User: The target is the transcriptional antiterminator RfaH from Phyllobacteriaceae.

Target sequence: MRAGAQWFAVSHQPGREDIAEANLLRQGFKPFVARQLFTVRHARRLTVRRGSFFPGYMFVRLDLTRDRWRSVNGTMGVRSIVMIGERPAPCPAGLVEQLIDMTNADGILDFSSKLRVGDAVRVVSGPFANLIGRLDRLDGPGRARVLLSIMNGEVAATIAAKDLAAA

Starting minibinder: SWDSLSPKEKKREILKAKLLKEIKILEKDLKVTQDSLIQAKKELKEELAKENGDEDRIEALQNLISSNKKTKVKTAQEILKKHGMM

Co-folded model of the target and the binder:
Amino acid sequence: MRAGAQWFAVSHQPGREDIAEANLLRQGFKPFVARQLFTVRHARRLTVRRGSFFPGYMFVRLDLTRDRWRSVNGTMGVRSIVMIGERPAPCPAGLVEQLIDMTNADGILDFSSKLRVGDAVRVVSGPFANLIGRLDRLDGPGRARVLLSIMNGEVAATIAAKDLAAA
Amino acid sequence: SWDSLSPKEKKREILKAKLLKEIKILEKDLKVTQDSLIQAKKELKEELAKENGDEDRIEALQNLISSNKKTKVKTAQEILKKHGMM
């Protein structure tokens, strides 16, 4: 792949991102699947599950002038390349490269948190560990104001986002 | 043409048009976020080059860059979610 190659979004069949990735690799294409870890609460237990960051989508690097890009649509596990009109729609420059740079060795996007204002959160470390609160605001990069429920009301605390988990 | 579409087909074309408008807004947001990211990276490089750079400002810029990267990828996630609904 040379300077004319771009990244393209590819719709894959449900649950078949691994199959699509393997078959694209076998054909000599350069695919990328963005994955993330989920914290799932089941009963009293928090477990970590692996899933797609873009459900139903993956990416492939193609030079449309050199590659047989229509072969991507015929790949096992692939539904189709995302199109604008009659042409494959390229991803914005640098987006997939940034996703790859944010990915650890296991192919997992390394986000400290998926927290939004108003979310219920659990503190995972420090003096407030295991307390449940509500994310009140993001106070800047990597920090959050959390309204913790304690015995006589709410206490506002500034907590590093890495020390919070969705409840 | 519109007049030749069934009611079901008309409903789907209306949804598609709405989703395309929403995607256009999100694409504009993505560009704004990218421009902010470029500017923050430029400012960080300049501050790190100073002999007496402001460590608080360096940390703030690093955190802004991290936040903008997250926003950029979350916006892309929403765009693809809407594409999948069409």

Expert: Every structure here is modeled, so read each effect on binding as a prediction rather than a measurement.

User: What happens to binding when the binder carries V73W and L80G?

Expert: Predicted binding deteriorates sharply, so the starting sequence remains the working design. On the binder's second helix, V73 rests against the target's F53 and L99, while L80 meets its aromatic F54, Y57 and F59. The mutant has no reliable placement on the target. Tryptophan may be too bulky, and glycine removes a hydrophobic side chain while loosening the helix, but either could be responsible.

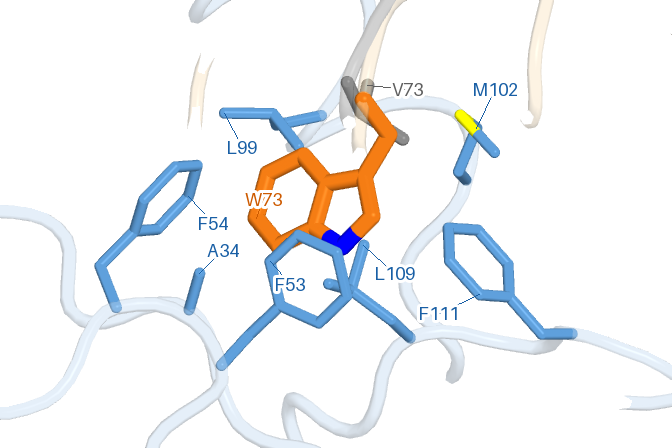
V73W is overlaid on the earlier pose near target F53, F54, L99 and M102, with the old side chain gray, the new one orange and target residues blue. Each close-up shows one of several predicted models, with close polar atoms joined by dashes; only those that persist from model to model count as bonds in the text.

User: Relative to the working design, would Q77E with L80F raise or lower binding?

Expert: Lower it greatly, the prediction says, and neither is kept. Binder Q77 lies against target F53 and F54 and hydrogen-bonds to the F53 backbone. Glutamate cannot donate such a bond, and phenylalanine at 80 may crowd the target's aromatic rings. Both explanations are inferences, since no dependable complex emerges.

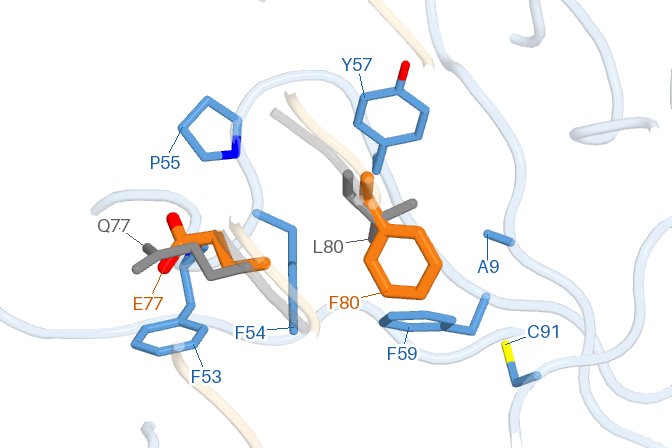
Q77E and L80F are superimposed on the earlier pose beside target F53, F54, Y57 and F59.

User: Does L80P alone hurt binding?

Expert: Yes, it is predicted to hurt badly, and it is dropped. Leucine's contacts with target F54, Y57 and F59 give way to an uncertain docking. Proline lacks the backbone hydrogen a helix needs, so it may distort the helix as well as fill the site poorly.

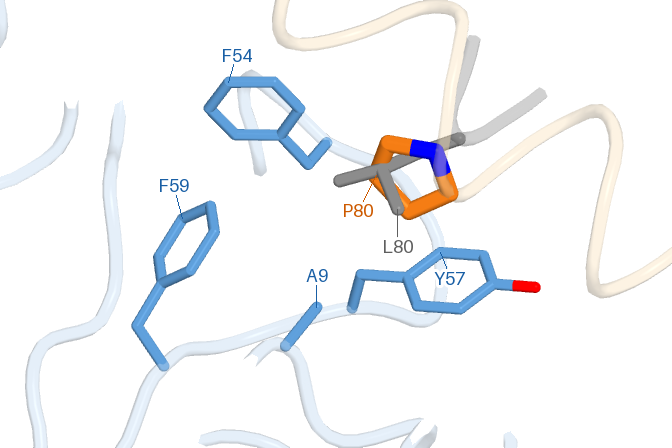
L80P is laid onto the earlier pose among target A9, F54, Y57 and F59.

User: Does L80V leave binding intact?

Expert: No, it severely impairs modeled binding, so L80 stays. Valine is hydrophobic too, yet the binder no longer settles convincingly on the target. Being shorter and branched next to the backbone, valine probably cannot reach the aromatic patch as leucine does, and it is less suited to a helix.

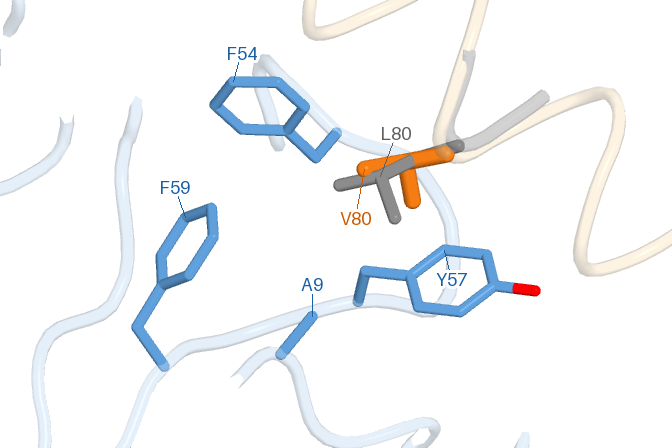
L80V is shown on the earlier pose with target A9, F54, Y57 and F59.

User: What happens to binding with E59F?

Expert: It is expected to stay about level, and the mutation is not adopted. Position 59, on the binder's second helix, makes no lasting target contact as either glutamate or phenylalanine. The binder shifts and its H83 meets target Y57, but with no clear benefit.

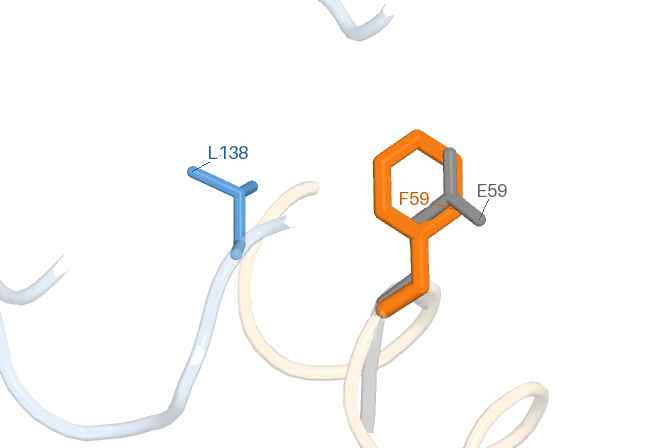
E59F appears near target L138, with the old binder laid onto the new pose.

User: Would N63K with L80I be expected to raise or lower binding?

Expert: Lower it, most likely by a lot, so the working design stands. Binder N63 has no consistent partner on the target, whereas L80 sits on the aromatic patch, and the mutant cannot be placed with confidence. Isoleucine branches next to the backbone as valine does, which makes L80I the likelier cause, though this pair does not isolate it.

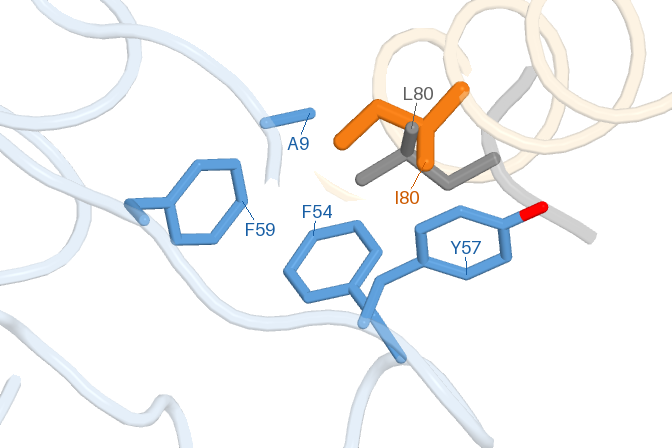
L80I is shown with target A9, F54, Y57 and F59.

User: Do L48M and K72E hurt binding?

Expert: No, they are predicted to help, and both enter the working design. The binder docks differently. On its second helix, K72 touches target L95, while the replacement E72 reaches both L95 and Q98. On its first helix, position 48 goes from no steady contact to grazing target A161 and K162. The charge reversal may favor the new arrangement, but neither mutation can take the credit alone.

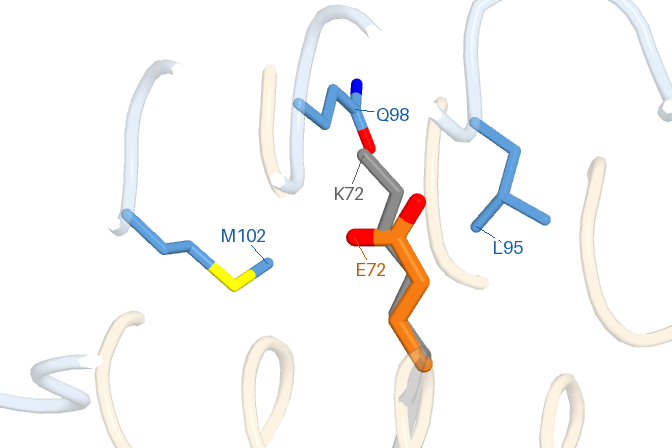
K72E appears beside target L95, Q98 and M102, with the old binder overlaid on the new pose.

User: Does Q34L leave binding intact?

Expert: Yes, and predicted binding improves, so it is carried forward. Q34, on the binder's first helix, hydrogen-bonds to the backbone of target A93 and leans on Q98. Leucine gives up that bond and nestles against target G94, L95 and Q98, suggesting that nonpolar coverage is worth more here. Elsewhere, binder E72 loses target Q98, but binder L37 now touches it, K41 hydrogen-bonds to it, and N63 hydrogen-bonds to target K114.

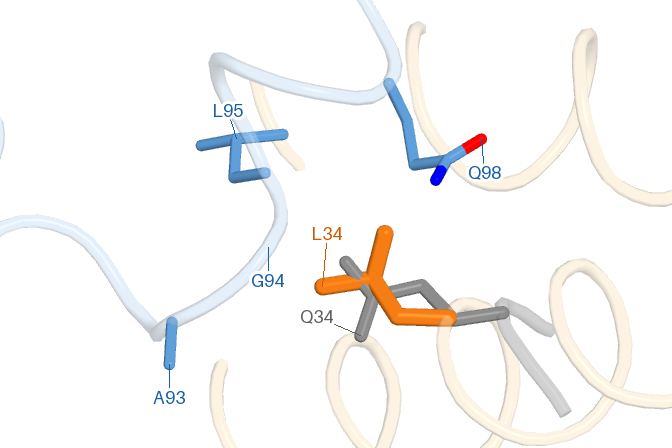
Q34L is shown with target A93, G94, L95 and Q98.

User: What happens when the binder carries L34Y and L37H?

Expert: Computed binding falls steeply, and both leucines stay. Together they cover target G94, L95 and Q98, whereas the mutant finds no trustworthy bound position. Rigid, more polar rings may fit this surface poorly, although their separate effects are unknown.

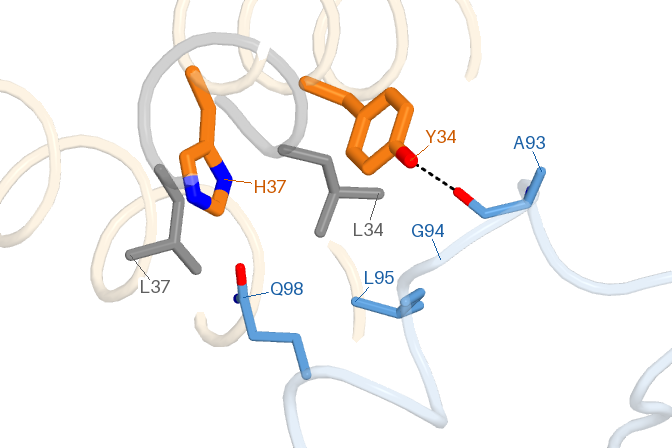
L34Y and L37H are shown beside target A93, G94, L95 and Q98.

User: Compared with the working design, would E78T raise or lower binding?

Expert: Neither; predicted binding is about the same, and the working design is unchanged. Position 78 is on the binder's second helix, but neither glutamate nor threonine engages the target steadily, which probably explains why the charge matters little.

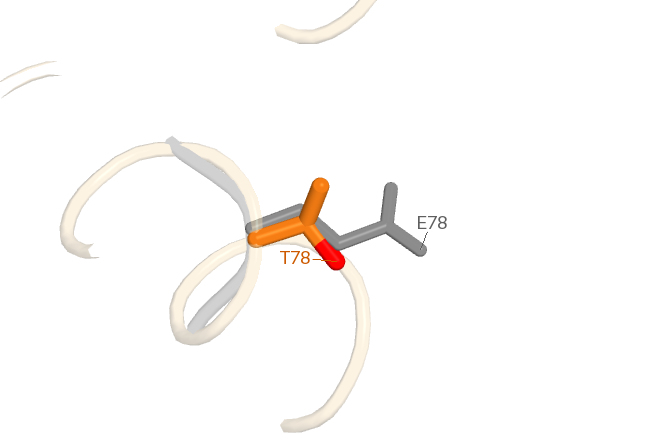
E78T is shown with no target residue close enough to draw.

User: Do E72D and A76I hurt binding?

Expert: Yes, the predicted loss is large, and both are discarded. Binder E72 touches target L95, and the small A76 tucks against target F54 and L95. No credible docking remains after the change. Isoleucine may overfill the space where the helix approaches the target, while aspartate shortens the reach at 72 and favors helices less.

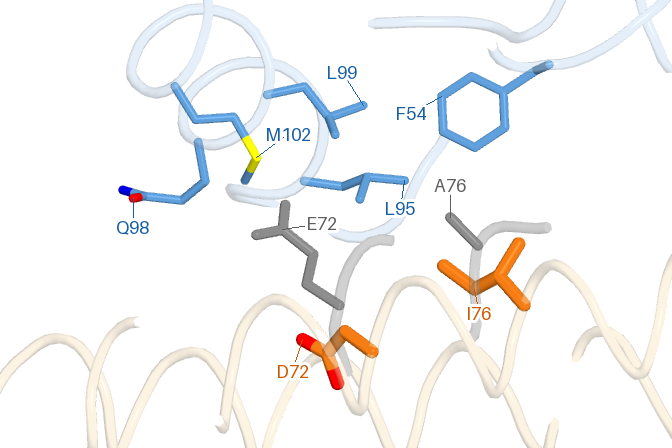
E72D and A76I are overlaid on the earlier pose near target F54, L95, Q98, L99 and M102.

User: Do K41R and H83I leave binding intact?

Expert: No, modeled binding is much worse, so neither is kept. Arginine at binder position 41 preserves the salt bridge to target D101 but loses lysine's hydrogen bond to Q98. Near the end of the second helix, H83 touches target V82 and I84, while isoleucine retains only V82. The binder also shifts, and its N63 loses the bond to target K114. These losses may add up, but the cause cannot be assigned to one mutation.

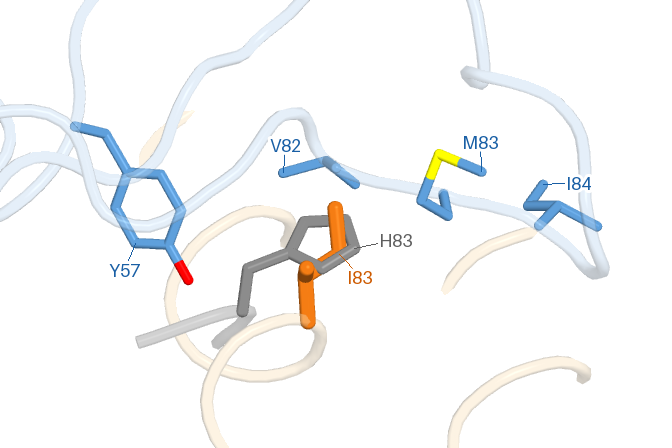
H83I is shown with target Y57, V82, M83 and I84.

User: What happens to binding with E72I and E78T together?

Expert: It is predicted to improve, and this becomes the working design. T78 still has no steady target contact and is neutral alone, so E72I is the probable source. Glutamate at 72 rests on target L95, while isoleucine only brushes L95 and M102. Binder V73 gains target L109, and binder H83 loses target I84. These contacts do not clearly explain the gain, though removing a charge beside a hydrophobic surface may help.

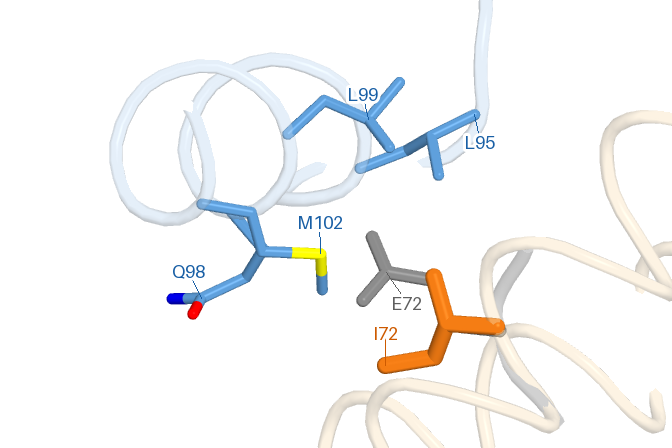
E72I is shown with target L95, Q98, L99 and M102.

User: Would L34M with L37N be expected to raise or lower binding?

Expert: Neither, by the prediction, and the leucines are retained. Methionine at 34 keeps the contacts with target G94, L95 and Q98 and adds a backbone hydrogen bond to Q98. Asparagine at 37 trades packing against that glutamine for a hydrogen bond. Binder I72 and H83 gain contacts with target M102 and I84, respectively. However, binder K41 and G84 lose their bonds to target Q98 and Y57, and binder V73 leaves target L109. The changes appear to cancel.

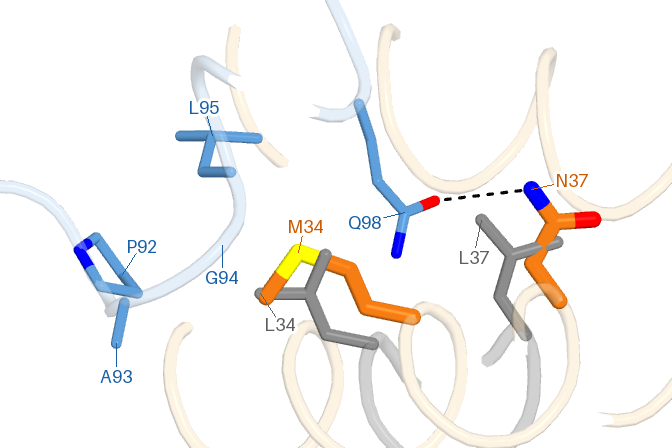
L34M and L37N are shown with target P92, A93, G94, L95 and Q98.

User: Do S66V and M85A hurt binding?

Expert: No, computed binding is essentially unchanged, and neither is adopted. Both sit on the binder's second helix. S66 skims target S113, valine skims F111 as well, and position 85 has no steady contact either way. Binder K69, I72 and H83 pick up target F111, M102 and I84, respectively, while binder V73 loses target M102 and L109. Packing seems to be redistributed without a net gain.

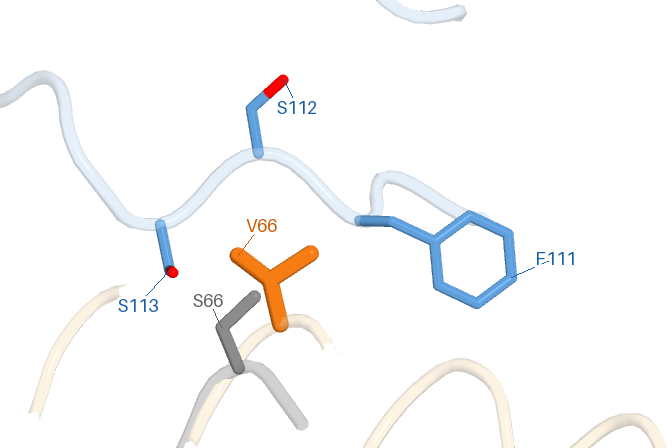
S66V is shown beside target F111, S112 and S113.

User: Do Q77E and H83Y leave binding intact?

Expert: Yes, it is predicted to be essentially untouched, and the working design stays as it is. Binder Q77 lies against target F53 and F54, while glutamate keeps only F54. Tyrosine at 83 meets target V82 just as histidine does, and binder K69 gains target F111. Q77 no longer makes its original backbone bond in this working design, which may be why glutamate is tolerated, though the earlier Q77E design also carries L80F.

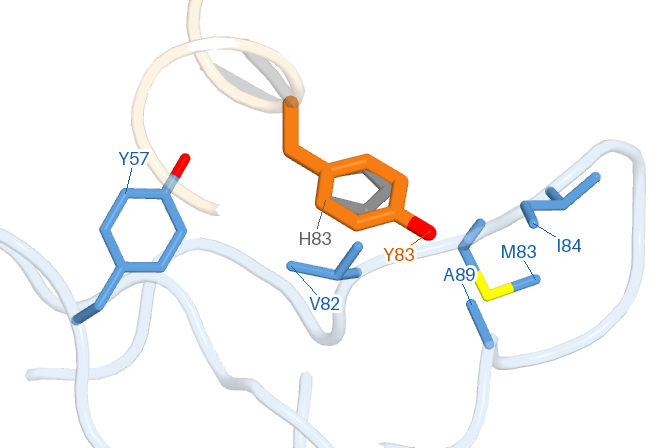
H83Y is shown with target Y57, V82, M83, I84 and A89.

User: What happens when the binder carries D29A and I72K?

Expert: Predicted binding deteriorates greatly, and both are rejected. D29, on the binder's first helix, has no steady target contact, and I72 lightly touches target L95 and M102. The mutant has no well-defined bound arrangement. A charge may be unwelcome beside those residues, but the starting design docks with lysine at 72, so any penalty would depend on context. D29A could also contribute.

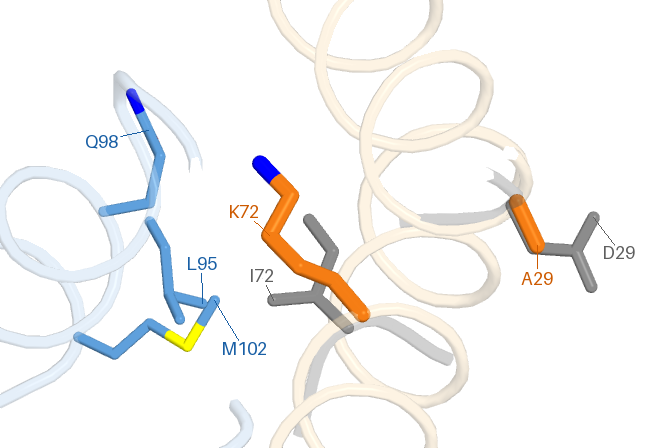
I72K and D29A are laid onto the earlier pose, with target L95, Q98 and M102 drawn.

User: Which design is best overall?

Expert: The one carrying Q34L, L48M, K72I and E78T relative to the start. It is predicted to bind far better than the starting design, and its interface is modeled with confidence.

Final sequence: SWDSLSPKEKKREILKAKLLKEIKILEKDLKVTLDSLIQAKKELKEEMAKENGDEDRIEALQNLISSNKKTIVKTAQTILKKHGMM

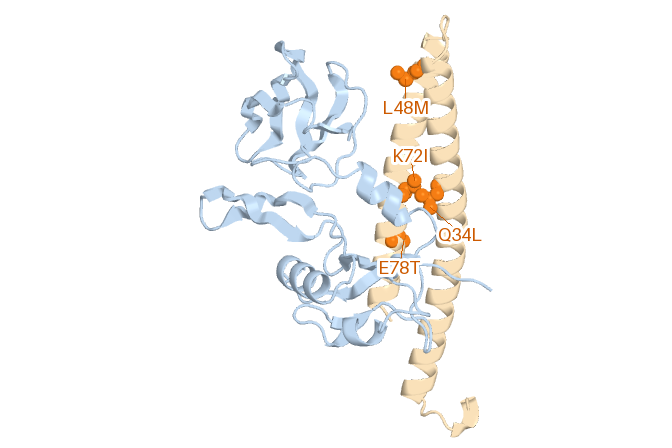
The whole final complex shows the target in pale blue, the binder in pale orange and the side chains that differ from the start as orange spheres.

User: What does this target want from a binder?

Expert: The predictions favor two helices presenting a closely fitted, mostly hydrophobic face. On the second helix, they favor leucine at 80 against target F54 and Y57, a small alanine at 76 against F54 and L95, and a compact valine at 73 among F53, M102, L109 and F111. The evidence is firmest at 80, since 73 and 76 change only alongside other positions. Nonpolar isoleucine appears to suit 72.

On the first helix, they favor a flexible nonpolar side chain at 34, leucine or perhaps methionine, over target G94, L95 and Q98. Binder L30 and L37 extend that surface, and K41 adds polar links to target Q98 and D101.

The predictions argue against proline or valine at 80, and every paired replacement there also fares badly. More tentatively, they discourage bulk at 73 or 76, rings at 34 and 37, and K41R with H83I. The mutations at peripheral binder positions 59, 66, 78 and 85 offer little expected gain.